Biochemist: The target is a CdiI immunity protein domain-containing protein from Mesorhizobium, and the binder is a nanobody.

Target sequence: MTDAVEDTEEPISAILLNQRYRNHLIGYFSWVSSFQEQREYQATVPLVHVPHEAFNQWEDYASDRILDHYVEPVFSKDEQEALRAFRDVWNSASDDTPQRLPSLEELIGTESWERLRIAAEKALEVFMRRGPFDWDREEFPMH

Starting nanobody: EVQLVESGGGVVQPGGSLRLSCVASRIIIKNVWMAWYRQTPGNQRDWLATIFPSGKTFYADSVKGRFTVSRDNAKNTVYLQMNSLRPEDTALYYCRDQKYNYWGQGTLVTVSS

In silico complex, binder last:
């Protein structure tokens, strides 16, 4: 007869937390990189403004302070560089966006939205060289 | 609850081929990104391939050119076609729903003479 294991709220390790953020970023780059996925997102959740989500999710995952914590081994040097390259394009797209945010269909085909899609595609290609990591188990050897 | 059921594992000789299937229930696989992993005893699960809702596919270097991930949305099924199999491909193979983090139970592939 084993004692019930007490439910402990151990702090999530920096490694595991970064693995989870990395997986979220892969998902983000996937849908931003594809006008097909963007349209499916809009159709599935018609009350959500998908162009707003493209800006808001980046802010949630990758504010400047957060980016400094995305380090090896979870984020490779190439992946870190890709995040900063995407950020530059994201900043430009954010600056170019009108005060009233246009509909998704108005943005698809514009120069700035196409640059954002391409930048997400490039970042996705970098991250998918190693693919996603486990959500709940550290994958990196300690030495 | 979501269920992912792998099948198609077996024993093959080096150089052989197998096709694995992953049948999903209670999720719609065209809306999520699906992946294949494998695991040998005492080791972590290794990512092999991913297919995104867009149909884009990506592969780990160790299997690129030999393995192909695909899906049949009508059957709610993801496939892994494995060609040119090697003894080091011997493992328990899992499919995974990355969006909701569900795993199958695995199907065993043994590559030996």

How does it sit?

Structural biologist: All structures and binding effects here come from computational prediction, not laboratory measurement. Numbering is sequential along each chain, not by an antibody scheme.

The nanobody's Trp33 in CDR1, framework Trp47, and Thr50, Phe52 and Phe58 in CDR2 cover a largely nonpolar target patch around Ile26, Leu124, Met128 and Pro132. Its Lys56 pairs with target Glu121, while CDR3 meets the target loop carrying Trp135.

Biochemist: Taking that as the working design, does Pro53→Leu + Phe58→Ala gain or lose affinity?

Structural biologist: It loses a great deal of predicted affinity. Pro53 rests against target Glu37, and Phe58 against target Leu124, Glu125 and Met128. The mutant cannot be placed reliably. Alanine probably leaves that helical surface uncovered, although the leucine may also contribute.

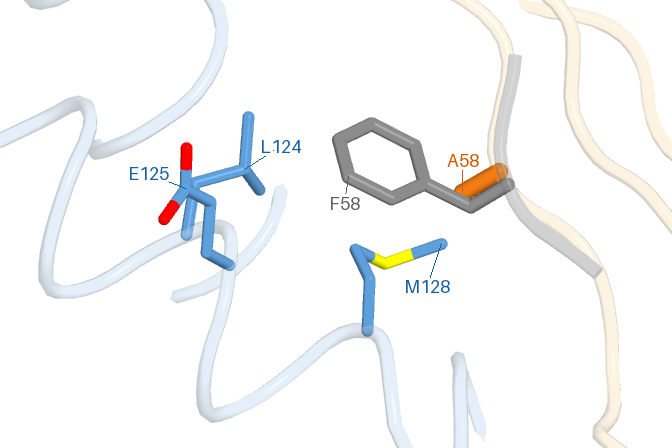
Phe58→Ala, with the old side chain gray, the new one orange, and target Leu124, Glu125 and Met128 blue. Throughout, dashed lines are the polar contacts of just the one model drawn; a bond that most other predictions lack is treated as absent in the text.

Biochemist: Is Thr50→Asn + Phe52→Trp a weaker or stronger partner?

Structural biologist: Much weaker, the prediction suggests. Phe52 spans target Ile26, Ser30, Leu124 and Met128. In the mutant's altered pose, tryptophan lies against target Glu121, Leu124 and Glu125, and Asn50 only grazes the Met128 that threonine packs against. The larger ring may not fit the original site.

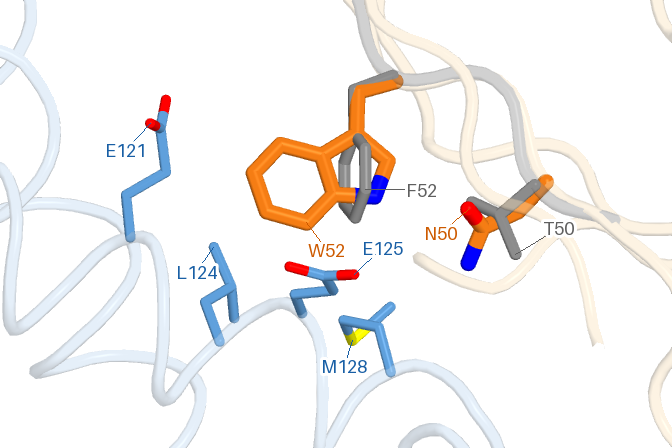
Phe52→Trp + Thr50→Asn near target Glu121, Leu124, Glu125 and Met128, with the old binder superposed on the new pose.

Biochemist: Does Trp33→Gln + Phe58→Gly + Asn101→Ile bind less well?

Structural biologist: Yes, far less well by prediction, with no dependable pose. It removes Trp33 from target Ile26, Gly27 and Pro132, along with the Phe58 ring and Asn101's hydrogen bond to target Asp136. Losing both aromatics is a plausible cause.

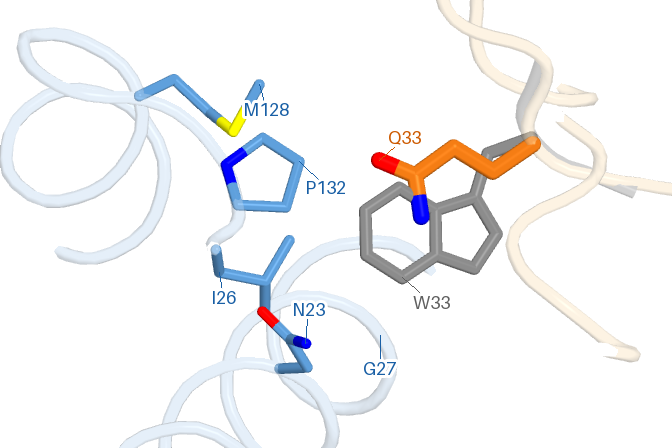
Trp33→Gln overlaid on the earlier pose, near target Ile26, Gly27 and Pro132.

Biochemist: Does Pro53→Glu + Ser54→Val + Phe58→Gly gain or lose affinity?

Structural biologist: Predicted affinity falls steeply, and the placement is uncertain. Pro53 and Ser54 both lie against target Glu37, which a new glutamate might repel, and the Phe58 ring is again missing.

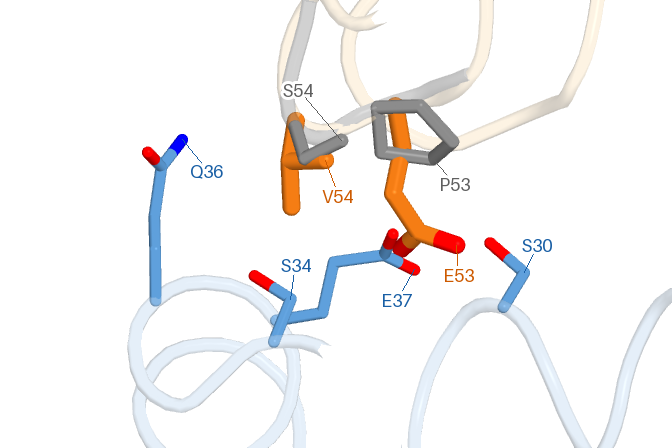
Ser54→Val + Pro53→Glu overlaid on the earlier pose, near target Ser30, Ser34, Gln36 and Glu37.

Biochemist: Is Phe52→Ala + Ser54→Gly weaker or stronger?

Structural biologist: Far weaker, as modelled, with no trustworthy pose to inspect. Alanine presumably cannot bridge target Ile26 and Leu124 as phenylalanine does, and glycine may loosen the loop beside target Glu37.

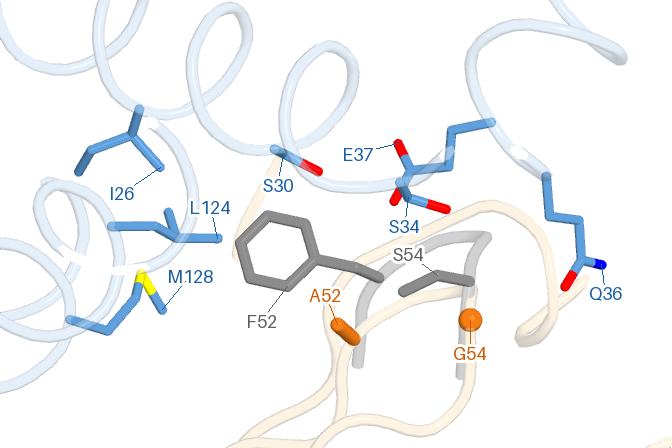
Phe52→Ala + Ser54→Gly with target Ile26, Ser30, Glu37, Leu124 and Met128.

Biochemist: Does Pro53→Val + Tyr59→Ser + Gln98→Leu bind less well?

Structural biologist: Yes, the computed loss is large. Val53 still meets target Glu37, while position 59 gives up a marginal contact with target Met128. Leu98 keeps glutamine's packing against target Pro132 but lacks its backbone hydrogen bond to Trp135, and the binder's Trp33 leaves Pro132. A poorer hold on that loop may be responsible.

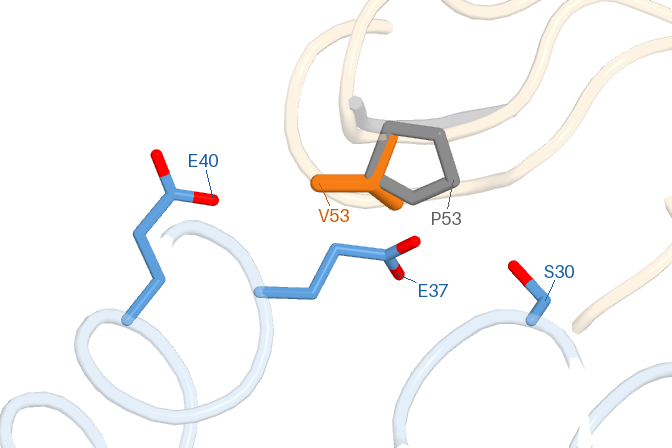
Pro53→Val with target Ser30, Glu37 and Glu40.

Biochemist: Does Asn31→Met + Arg96→Lys + Asn101→Ser gain or lose affinity?

Structural biologist: It gains predicted affinity and becomes the working design. Met31 brushes target Glu40 and Thr44, where asparagine has no stable contact. Arg96 skims target Phe133, Asp134 and Trp135, and lysine only the last. Ser101 stays against target Trp135 without asparagine's hydrogen bond to Asp136. These contacts do not readily explain the gain.

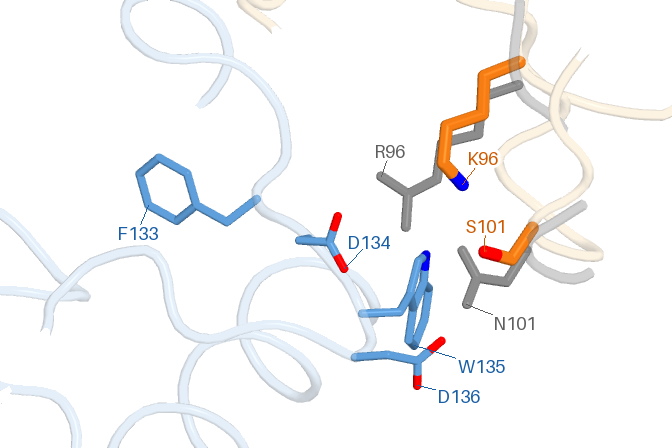
Asn101→Ser + Arg96→Lys with target Phe133, Asp134, Trp135 and Asp136.

Biochemist: Against that design, is Trp33→Ser + Lys56→Asn + Gln98→Tyr weaker or stronger?

Structural biologist: Much weaker in the prediction. Position 33 lets go of target Ile26 and Pro132, and position 56 loses its hydrogen bonds to target Ser33 and salt bridge to Glu121. Tyr98 retains target Pro132 but not the backbone bond to Trp135. New packing of binder Lys96 against Trp135 apparently cannot compensate.

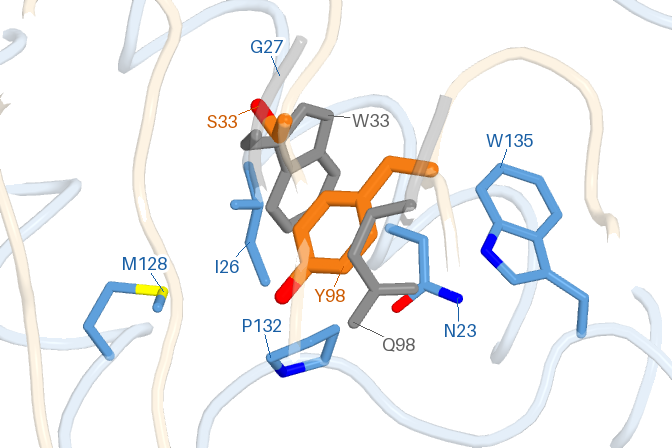
Gln98→Tyr + Trp33→Ser with target Ile26, Pro132 and Trp135.

Biochemist: Does Phe58→Val + Lys96→Leu + Ser101→Val bind less well?

Structural biologist: Yes, it is expected to. Val58 reaches target Met128 but no longer Leu124 or Glu125, and binder Lys56 loses its salt bridge. Leu96 settles against target Trp135 as position 101 draws back. The binder's Met31 and Tyr37 gain contacts with target Thr44 and Pro132, respectively, seemingly too little to offset the losses.

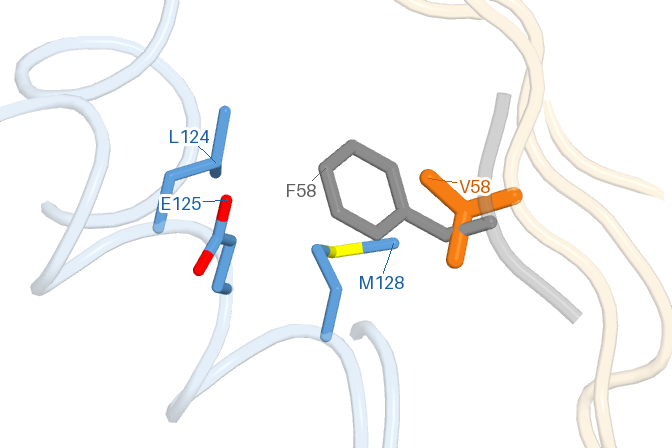
Phe58→Val with target Leu124, Glu125 and Met128.

Biochemist: Does Thr50→Arg + Ser54→Lys + Phe58→Asp gain or lose affinity?

Structural biologist: It loses heavily in computed affinity, and no reliable pose emerges. Lysine might suit target Glu37, which Ser54 touches, but Thr50 and Phe58 both cover target Met128. Burying charges against that nonpolar side chain is probably costly.

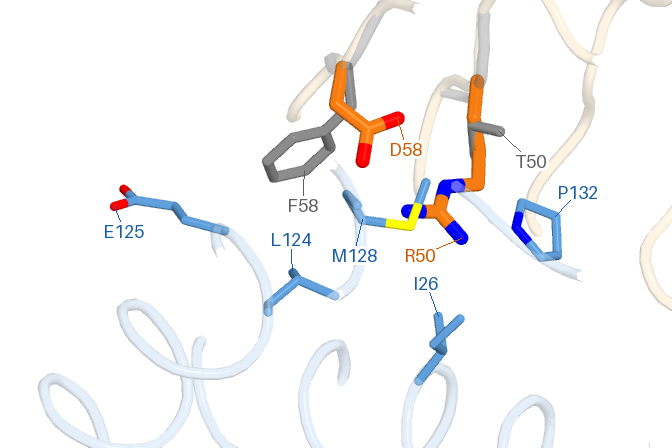
Phe58→Asp + Thr50→Arg overlaid on the earlier pose, near target Leu124, Glu125 and Met128.

Biochemist: Is Thr50→Ala + Phe58→Trp + Ser101→Gly a weaker or stronger partner?

Structural biologist: Weaker, it appears from the prediction. Trp58 covers the same residues as phenylalanine, but Ala50 hardly reaches target Met128 and Gly101 leaves target Trp135. The binder's Lys56 also loses a hydrogen bond to target Ser33, and its Gln98 comes off target Pro132. The tryptophan's own effect cannot be separated out.

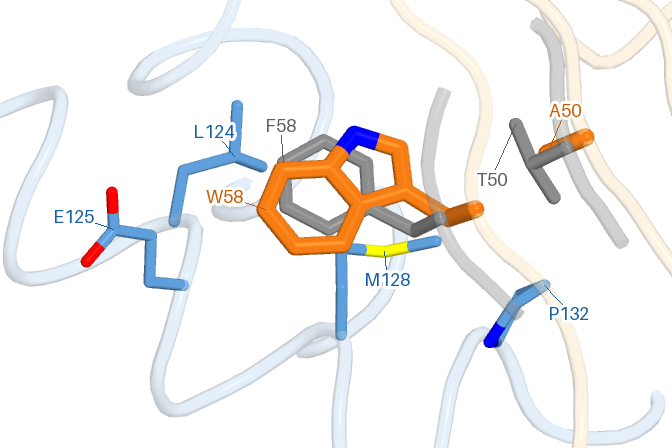
Phe58→Trp + Thr50→Ala with target Leu124, Glu125, Met128 and Pro132.

Biochemist: Does Pro53→Gly + Lys96→Glu bind less well?

Structural biologist: No, about as well by prediction, so the working design stays. Glycine trades proline's packing against target Glu37 for glancing contact with Gln36 and Glu37. Glu96 drops lysine's faint contact with target Trp135, and binder Trp47 comes off target Pro132. Together these losses seem tolerable.

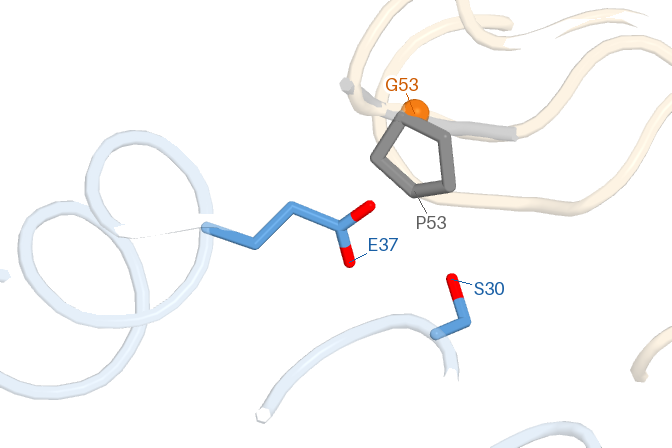
Pro53→Gly with target Ser30 and Glu37.

Biochemist: Does Lys56→Arg + Phe58→Gly gain or lose affinity?

Structural biologist: Modelled affinity drops sharply. Arginine keeps a hydrogen bond to target Ser33 and the salt bridge to Glu121, and adds packing against Leu124. Gly58, however, retains only a trace of contact with target Met128. Binder Ser54 gains a hydrogen bond to target Glu37, while Gln98 leaves target Pro132. The missing ring is the likelier cause.

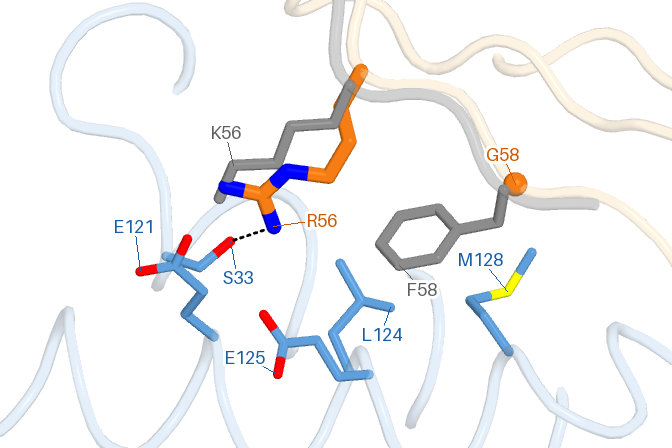
Lys56→Arg + Phe58→Gly with target Ser33, Glu121, Leu124, Glu125 and Met128.

Biochemist: Is Val32→Ala + Gln98→Val weaker or stronger?

Structural biologist: Stronger, as predicted, and both substitutions join the working design. Position 32 has no lasting target contact either way. Val98, like glutamine, lies against target Pro132 and makes the backbone hydrogen bond to Trp135, which the leucine and tyrosine mutants lack. A compact, beta-branched residue may suit that backbone geometry, but the unchanged contacts leave the cause open.

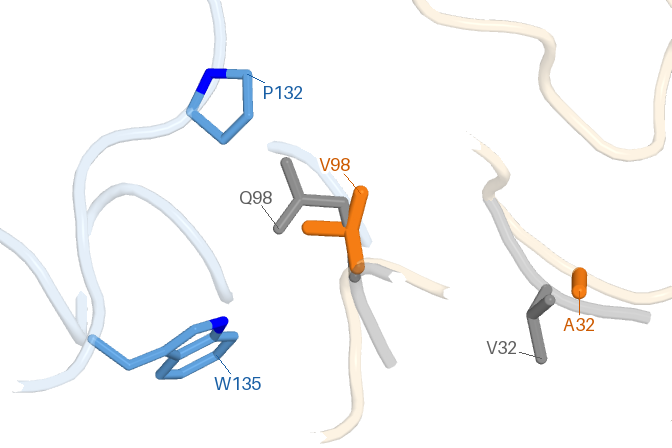
Gln98→Val + Val32→Ala with target Pro132 and Trp135.

Biochemist: Does Lys56→His + Phe58→Gly bind less well than that?

Structural biologist: Yes, predicted binding is far poorer, with no convincing placement. Histidine is shorter than lysine and mostly neutral, so it probably cannot keep the salt bridge to target Glu121, and glycine offers nothing to cover target Leu124 and Met128.

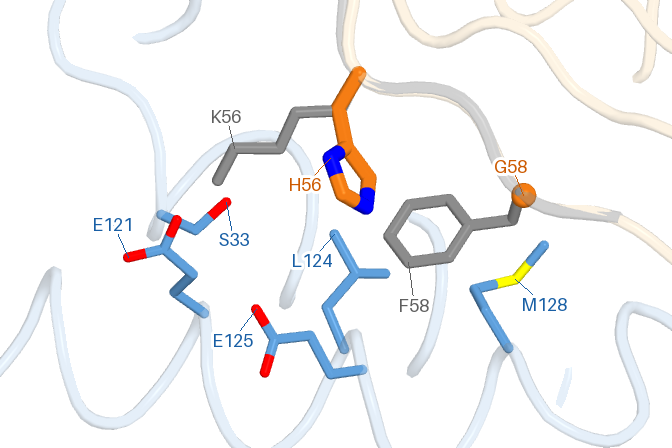
Lys56→His + Phe58→Gly overlaid on the earlier pose, near target Ser33, Glu121, Leu124 and Met128.

Biochemist: Does Trp33→Gln + Phe52→Leu gain or lose affinity?

Structural biologist: It suffers a large predicted loss. Gln33 only skirts target Ile26 and Pro132, which tryptophan covers. Leu52 keeps target Ser30 but not Ile26, Leu124 or Met128. Binder Gln44 gains a hydrogen bond to target Glu138, and Lys56 a salt bridge to target Glu125, but these seem poor replacements for aromatic packing.

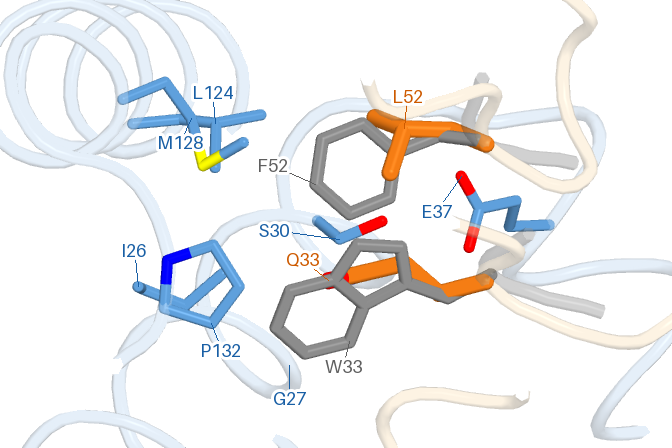
Phe52→Leu + Trp33→Gln with target Ile26, Ser30, Leu124, Met128 and Pro132.

Biochemist: Is Ile28→Ser + Pro53→Gly + Lys96→Glu a weaker or stronger partner?

Structural biologist: Stronger by prediction, and it becomes the working design. Position 28 has no consistent target contact before or after. Gly53 only brushes target Gln36 and Glu37, giving up a backbone hydrogen bond and packing, and Glu96 now grazes target Trp135. Binder Met31 gains packing against target Glu37 and Glu40, and Trp33 against target Asn23, so CDR1 may settle more closely. Pro53→Gly + Lys96→Glu is neutral in the earlier design, which hints at Ser28, but the backgrounds differ.

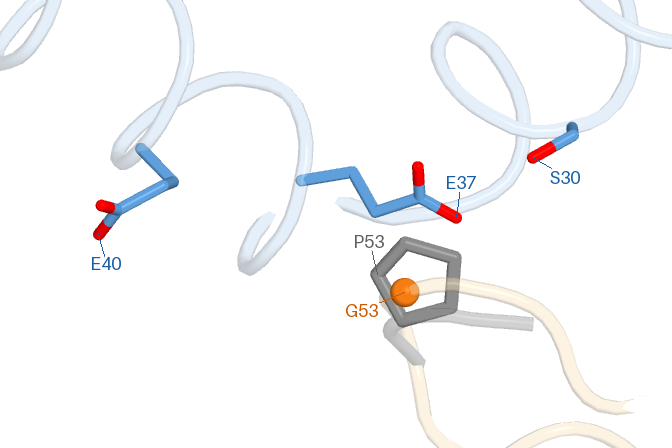
Pro53→Gly with target Ser30, Glu37 and Glu40.

Biochemist: Which design is best overall?

Structural biologist: That one, predicted to bind far better than the start, with a confidently modelled interface. Relative to the start, it carries Ile28→Ser + Asn31→Met + Val32→Ala + Pro53→Gly + Arg96→Glu + Gln98→Val + Asn101→Ser.

Its sequence: EVQLVESGGGVVQPGGSLRLSCVASRISIKMAWMAWYRQTPGNQRDWLATIFGSGKTFYADSVKGRFTVSRDNAKNTVYLQMNSLRPEDTALYYCEDVKYSYWGQGTLVTVSS

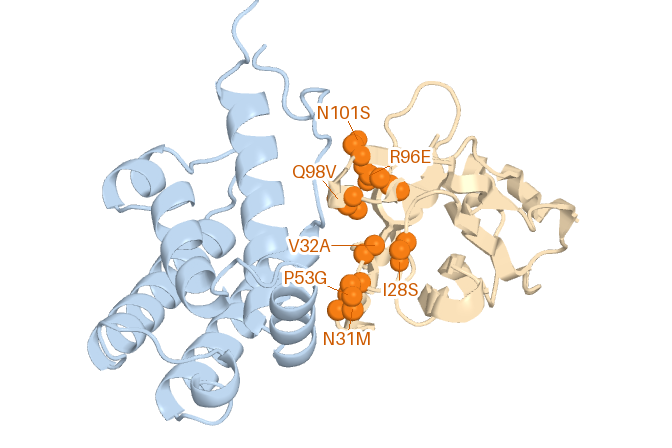
The final complex, with the target pale blue, the binder pale orange and side chains that differ from the start as orange spheres.

Biochemist: So what does this target want from a binder?

Structural biologist: The predictions favor an aromatic core of Trp33, Trp47, Phe52 and Phe58, with Thr50 alongside, over the target's Ile26, Leu124, Met128 and Pro132. Around it, they favor a long, positive side chain at binder position 56 for target Ser33 and Glu121, and a residue such as valine at 98 that meets target Pro132 while preserving the backbone bond to Trp135. The best design also sets Met31 against target Glu37 and Glu40, and Ser101 against target Trp135.

They disfavor mutants that shrink the aromatics at 33, 52 or 58, enlarge 52, or put charge against target Met128. Every mutant combines substitutions, so these individual preferences are inferences, but all the predicted gains come from keeping the core and varying its surroundings.